Student: How does a binder grip a helix that is greasy along one stretch and charged along the next? That is the problem posed by this DUF4845 domain-containing protein from a Gemmatimonadaceae bacterium.

The target sequence is: MGIALIAGAVVFGWPAAKVYLRAYEYEDAMRQTLLHAKADTDEGLQTRMRASADSIGDLPDAAYDISVDRRDGMIRLMATYTDTIKFPISPRPVTHRFSVERTE

The starting 87-residue minibinder is: NDDDEVAYEVFAIVLDFFLRAYFDVRDLNREGGSEEEMREVFEENFEEFLEEIKRRLGGDDEELERILAFIAEFIFIDMLFEVRNQQ

This is the structural model for those sequences.
């Protein structure tokens, strides 16, 4: 009896899963970028993040606007972008806010 | 509430399938695996998904399995596209 429910969950669930998987990969890229941030400029970090965003693919323009904050021995990467879950018929926006930091 | 519980259970099973399949396919792609190898690992996860649906929700519906297999083919193609764009 649940054919429509199960099939619907799969058909509608995968577009949503893709959006969250991209966000996961983006946050992971921020963490990796910070691991190798020593002796790099703010521009260098931003350039590496933009390369990561290109590699992930299908990210909105705002994902390329990365803020770098260096204060008190901490480096922080910040970004905010809105992605779209491409549900059949009714696309839905989802806003992701990222803030990842590391000592040094 | 019974309907809500079934819906949540279906969502959990489906999400588990997507995540396990995605990361298995992605990891294999990163190791230089072929599309055929990635399809095999996807299909293994799909079979586990089908068994979980049967076990937790009951029923061995031939029509459901055909529908899901058809959809899964499209999902694999799309998943492969997602994974390869990360290279």
């Amino acid at each position: 009896m649940g054919i429509a429910l199960i099939a619907g969950a799969v058909v509608f669930g995968w577009p949503a899963a893709k959006v969250y998987l991209r966000a996961y990969e983006y946050e992971d890229a921020m963490r990796q970028t910070l691991l190798h941030a020593k002796a790099d400029t703010d521009e260098g970090l931003q350039t590496r993040m933009r390369a990561s965003a290109d590699s992930i693919g299908d990210l909105p323009d705002a994902a390329y606007d990365i803020s770098v904050d260096r204060r008190d021995g901490m480096i922080r990467l910040m970004a905010t972008y809105t992605d779209t879950i491409k549900f059949p018929i009714s696309p839905r926006p989802v806003t992701h806010r990222f803030s990842v930091e590391r000592t040094e | 509430n019974d309907d809500d519980e079934v819906a949540y259970e279906v969502f959990a099973i489906v999400l588990d399938f997507f995540l396990r399949a995605y990361f298995d396919v992605r990891d294999l792609n990163r190791e230089g695996g072929s599309e055929e190898e990635m399809r095999e690992v996807f299909e293994e996860n799909f079979e586990e998904f089908l068994e979980e649906i049967k076990r937790r929700l009951g029923g061995d519906d031939e029509e459901l399995e055909r529908i899901l297999a058809f959809i899964a083919e499209f999902i694999f193609i799309d998943m492969l596209f997602e994974v390869r764009n990360q290279q």

Tutor: It has to bury nonpolar surface while giving the charges partners. Three binder helices contribute hydrophobic side chains from the target's Ile3 to Tyr24, and salt bridges reach its Lys18, Arg22 and Glu25. All structures and binding effects here are predicted, not measured. Each round modifies the parent sequence, the best design so far, and only an improvement is carried forward.

Student: Would Y22L, R26F and L68P mature affinity?

Tutor: No, predicted affinity erodes badly. The binder loses the hydrogen bond from Tyr22 and the salt bridge from Arg26 to target Glu25. Proline, a helix breaker, replaces the Leu68 that covers target Ile6. No reliable complex emerges, and any of the three could be responsible.

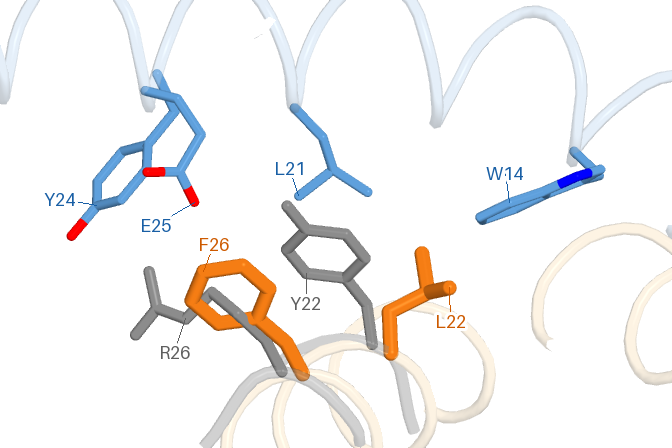
Y22L and R26F overlaid on the parent's pose, with old side chains gray, new ones orange, and target Trp14, Leu21, Tyr24 and Glu25 blue. These views use one predicted model apiece and draw its polar contacts as dashes; some don't hold up in repeat predictions, and the text doesn't count them.

Student: Which binds more tightly, the parent sequence or a variant with R30K, L68F and I75L?

Tutor: The parent, by a wide predicted margin. Its Arg30, Leu68 and Ile75 meet target Glu25, Ile6 and Trp14, respectively. The variant keeps their charge and hydrophobicity yet cannot be placed with confidence, suggesting that shape matters too.

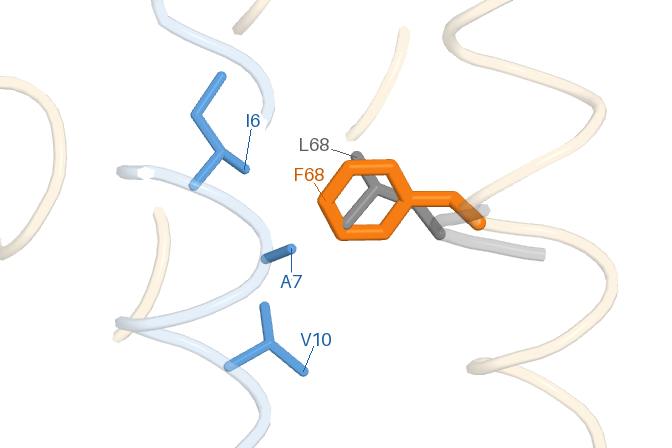
L68F beside target Ile6, Ala7 and Val10.

Student: Is binding preserved with L19F and G59V?

Tutor: Preserved and improved, the prediction says, so both enter the parent sequence. In the binder's first helix, Phe19 keeps leucine's contact with target Leu21 and also reaches Ala17. In a binder loop, Val59 touches target Ile6, where glycine has no steady contact. Either may help by burying more nonpolar surface.

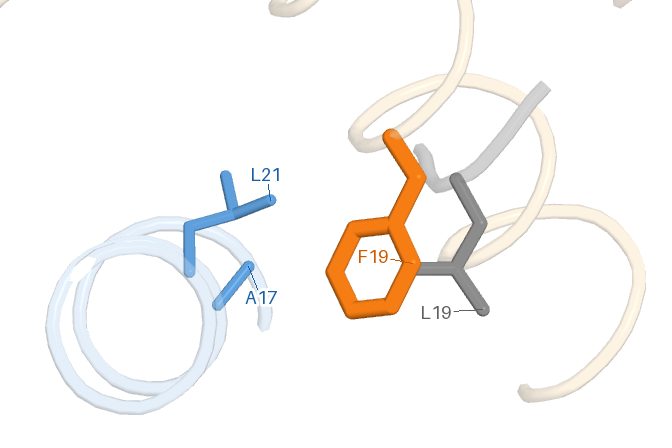
L19F beside target Ala17 and Leu21.

Student: Would F18L with K54G count as affinity-maturing?

Tutor: No, predicted affinity stays flat. Binder Leu18 still meets target Gly13 and Trp14 but gives up the ring's reach to Val10 and Ala17. Binder position 54 has no steady contact either way.

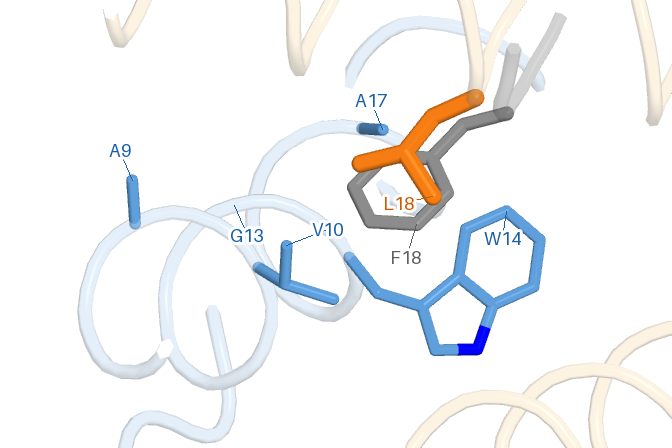
F18L among target Val10, Gly13, Trp14 and Ala17.

Student: Compare V14A plus V59T with the parent sequence: which is tighter?

Tutor: Neither; their predictions look equivalent. Binder Ala14 only grazes target Ala9 and Val10, which valine covers, and binder Thr59 lets go of target Ile6. New contacts elsewhere, including binder Ala7 against target Leu5, may compensate.

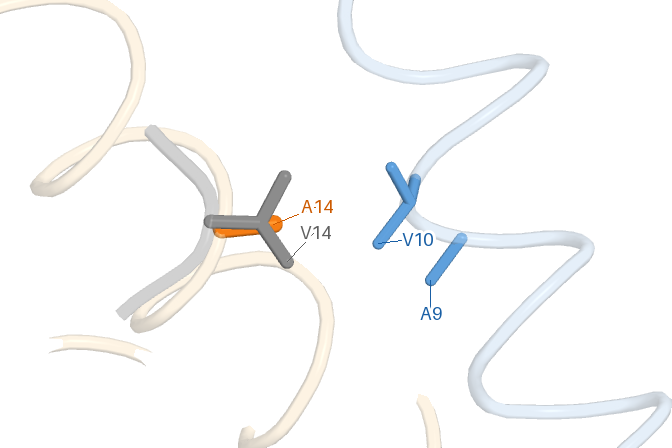
V14A facing target Ala9 and Val10.

Student: Does binding survive D61P, L68V and D78E?

Tutor: It is predicted to fall steeply, with no dependable pose. In the parent, Asp61 brushes target Ile3, Leu68 covers target Ile6, and Asp78 bonds to target Trp14 and Lys18. A stiffer loop, a shorter hydrophobe or a longer acid could each upset the fit.

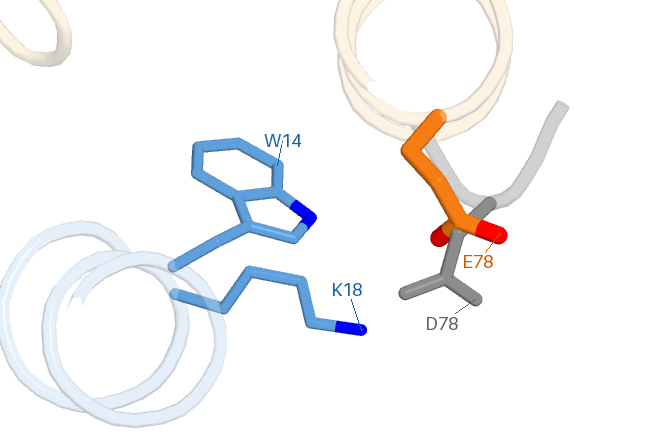
D78E near target Trp14 and Lys18.

Student: Would Y22T with I75V mature affinity?

Tutor: No, computed affinity drops sharply, and the binder's placement becomes uncertain. Its Tyr22 normally meets target Leu21 and Glu25, and its Ile75 rests on target Trp14. The smaller replacements may fall short of those partners.

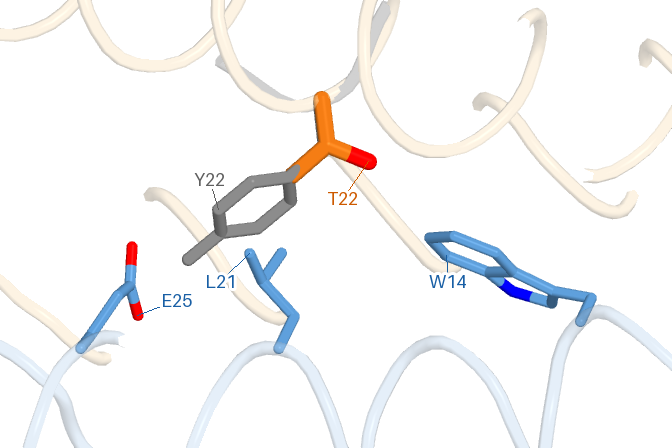
Y22T near target Trp14, Leu21 and Glu25.

Student: Which holds tighter, I67A with I75N or the parent sequence?

Tutor: The parent is predicted to, by far. Its Ile67 only skims target Ile3 and Ala7, whereas its Ile75 lies against target Trp14. Polar asparagine probably suits that ring poorly, though no trustworthy pose shows it, and the alanine may contribute.

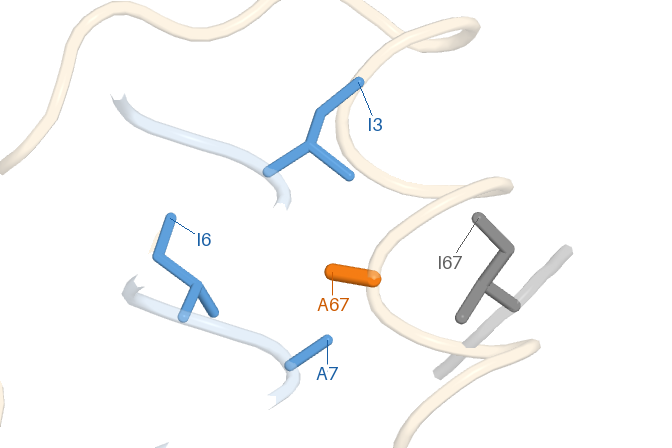
I67A overlaid on the parent's pose, with target Ile3, Ile6 and Ala7.

Student: Is binding preserved with N85S and Q86L?

Tutor: Yes, and predicted to improve, so both join the parent sequence. At the end of the binder's third helix, Ser85 hydrogen-bonds to the backbone of target Ser55 and Ile56, whereas asparagine hardly engages the target. Binder Leu86 keeps glutamine's packing on target Ile56, adds Glu25, and bonds through its backbone to Ser55. Together they may secure this helix end.

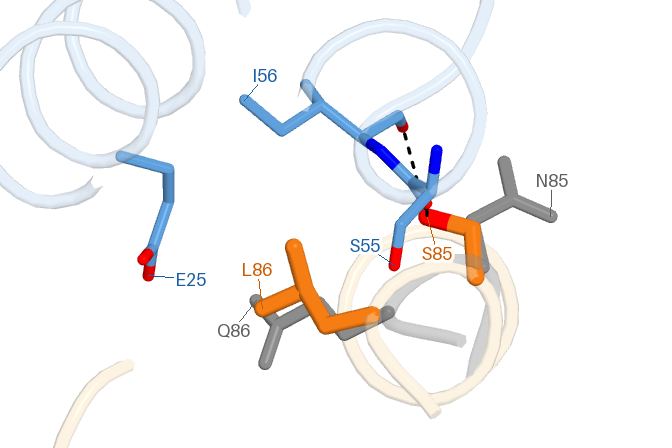
Q86L and N85S with target Glu25, Ser55 and Ile56, the old binder overlaid on the new pose.

Student: Would R30D with I75W be affinity-maturing?

Tutor: No, modelled affinity erodes severely. Binder Asp30 loses arginine's salt bridge to target Glu25. Binder Trp75 keeps target Trp14 and adds Val10, but the binder's Phe18 loses that same valine. Charge reversal, crowding or both could explain it.

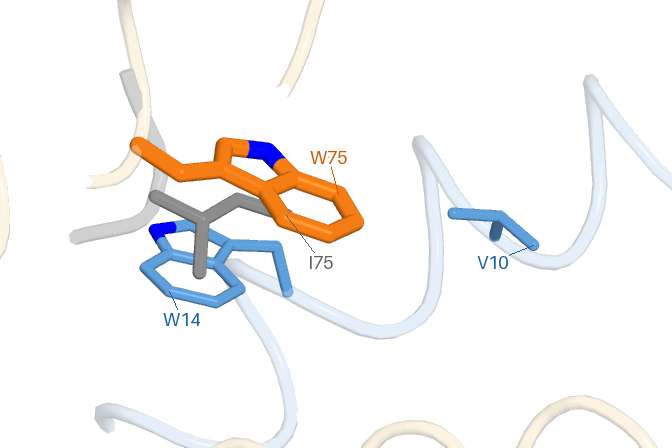
I75W beside target Val10 and Trp14.

Student: Between V6F plus D78E and the parent sequence, which binds better?

Tutor: Neither stands out in the prediction. Binder Phe6 lies on target Gly2 and Leu5, where valine scarcely reaches. Binder Glu78 retains the hydrogen bond to target Trp14 and the salt bridge to Lys18. Glutamate thus seems tolerable, pointing suspicion at D61P or L68V in the earlier round.

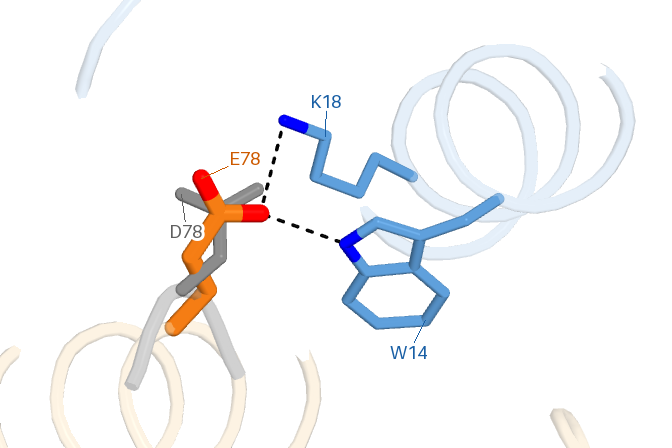
D78E facing target Trp14 and Lys18.

Student: Is binding preserved with F23W and I71V?

Tutor: No, predicted binding is greatly reduced. Binder position 23 still meets target Leu21 and Tyr24, and position 71 still meets target Val11, so the local contacts don't explain it. Elsewhere, binder Phe19 leaves target Ala17, and binder Ser85 and Leu86 lose hydrogen bonds, perhaps reflecting a shifted fit.

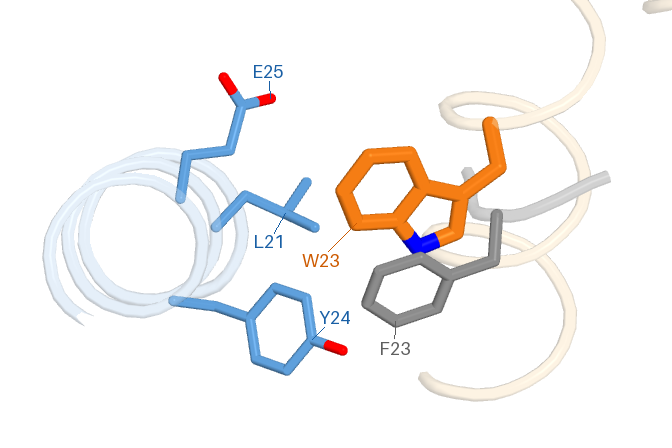
F23W near target Leu21, Tyr24 and Glu25.

Student: Do F49Y and D78N mature affinity?

Tutor: No, they bring a large predicted loss and no convincing complex. Tyrosine adds a hydroxyl where Phe49, in the binder's second helix, touches target Val10. Asparagine removes the charge that pairs binder Asp78 with target Lys18. Either could be costly.

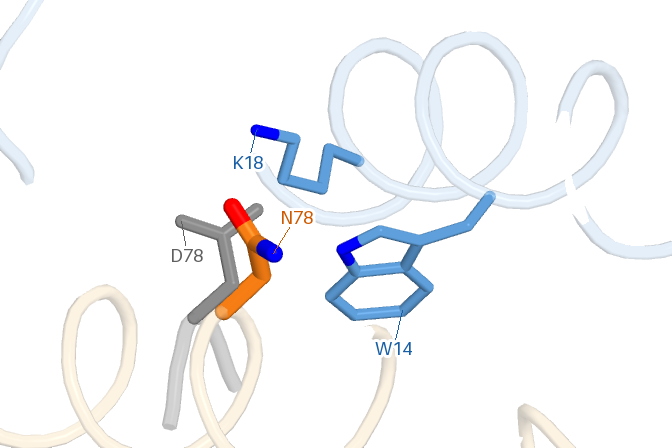
D78N overlaid on the parent's pose, with target Trp14 and Lys18.

Student: Compare F19Y, R26N and I75W with the parent sequence: which is tighter?

Tutor: The prediction strongly favors the parent and leaves the variant's pose unresolved. The binder gains a hydroxyl where Phe19 meets target Ala17 and Leu21, loses Arg26's charge opposite target Glu25, and adds bulk where Ile75 meets target Trp14. Their effects cannot be separated.

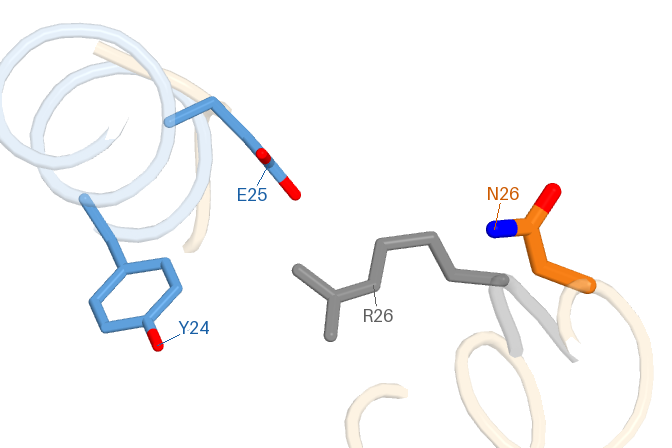
R26N overlaid on the parent's pose, with target Tyr24 and Glu25.

Student: Does binding hold up with Y22A, F23W and L86I?

Tutor: No, it is expected to be much weaker. Binder Ala22 loses tyrosine's hydrogen bond to target Glu25 and most of its contact with Leu21. Binder Ile86 releases target Glu25, Ser55 and Ile56. Binder Trp23 keeps phenylalanine's partners, but it now appears in two large losses and may share the blame.

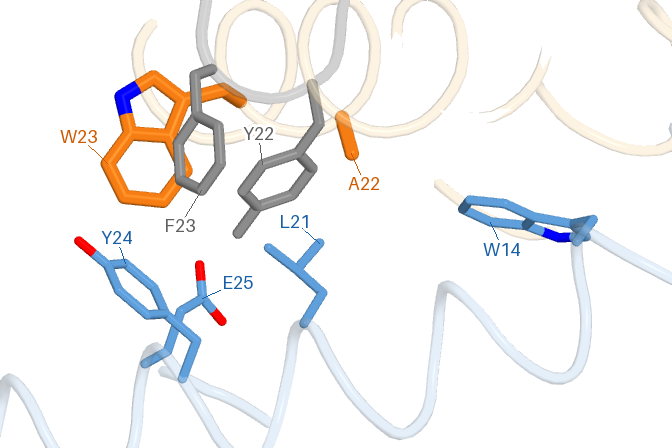
F23W and Y22A with target Trp14, Leu21, Tyr24 and Glu25.

Student: Would D2P, I53M and E82M mature affinity?

Tutor: Yes, predicted affinity matures, and all three enter the parent sequence. Binder Met82 gives up glutamate's salt bridge to target Arg22 but extends its packing from Lys18 to Trp14 and Leu21. Binder Met53 touches target Ile6 as isoleucine does, and position 2 stays off the interface. A flexible hydrophobe at 82 plausibly helps, though no variant isolates it.

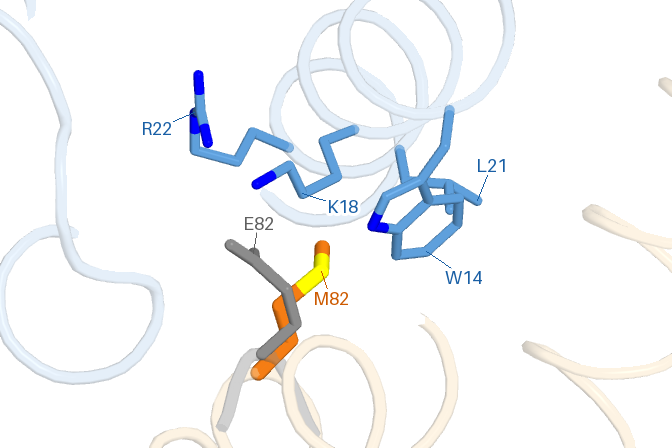
E82M among target Trp14, Lys18, Leu21 and Arg22.

Student: Which binds more tightly, F23Y with L68M or the parent sequence?

Tutor: The parent does, by prediction. Binder Tyr23 keeps target Leu21 but loses Tyr24. Binder Met68 adds target Ala7 to Ile6 and Val10, yet the binder's own Val10 and Val59 leave target Ile6. The redistributed packing apparently fits less well.

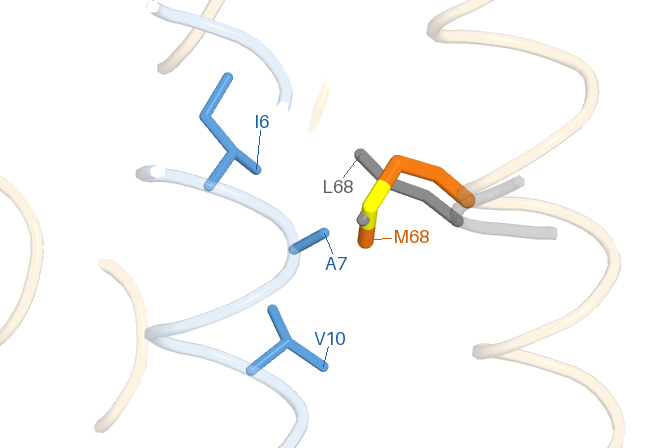
L68M beside target Ile6, Ala7 and Val10.

Student: Is binding preserved with E9T, I75P and D78E?

Tutor: No, computed binding falls heavily, without a credible pose. Binder Glu9 has no steady target contact, and glutamate at 78 seems tolerated opposite target Lys18. Proline is the likeliest cause, since it removes binder Ile75 from target Trp14 and may kink the third helix.

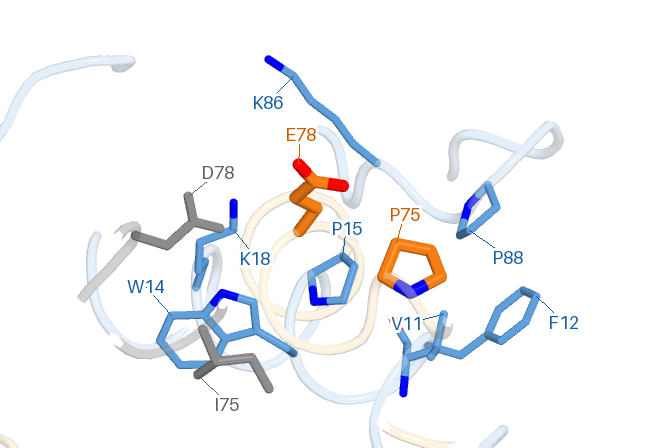
D78E and I75P overlaid on the parent's pose, with target residues including Val11, Trp14 and Lys18.

Student: Would Y8A with F18L be affinity-maturing?

Tutor: No, modelled affinity is about level. Binder position 8 makes no steady contact before or after. Binder Leu18 keeps target Gly13, Trp14 and Ala17 but loses Val10, which binder Phe49 picks up. Again, the ring at 18 appears dispensable.

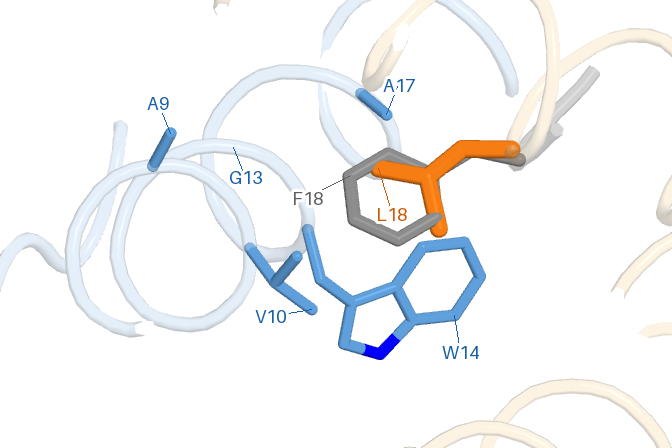
F18L facing target Val10, Gly13, Trp14 and Ala17.

Student: Which design is best overall?

Tutor: The one carrying L19F, G59V, N85S, Q86L, D2P, I53M and E82M. It has a confidently modelled interface and is predicted to bind far better than the start.

Its sequence is: NPDDEVAYEVFAIVLDFFFRAYFDVRDLNREGGSEEEMREVFEENFEEFLEEMKRRLGVDDEELERILAFIAEFIFIDMLFMVRSLQ

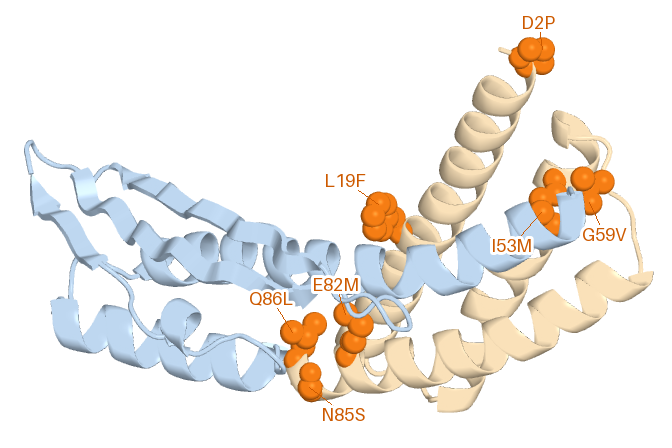
The whole final complex, with the target pale blue, the binder pale orange, and side chains that differ from the start as orange spheres.

Student: What does this target want from a binder?

Tutor: The predictions favor closely fitted hydrophobes along the target helix: binder Met53, Val59, Leu64 and Leu68 around target Ile6; binder Phe18, Ile75, Met79 and Met82 around target Trp14; and binder Phe19 and Phe23 on target Leu21. They also favor polar partners: an acid at binder position 78 for target Trp14 and Lys18, and binder Tyr22, Arg26 and Arg30 for target Glu25. Binder Ser85 and Leu86 hold the target's Ser55 and Ile56.

Leucine at binder position 18, alanine at 14 and glutamate at 78 appear tolerated. The predictions argue against prolines within the third helix and against stripping partners from the target's Lys18 or Glu25. Every variant altering binder Tyr22, Phe23, Leu68 or Ile75 fares worse, though always alongside other replacements, so keeping those four is the cautious choice.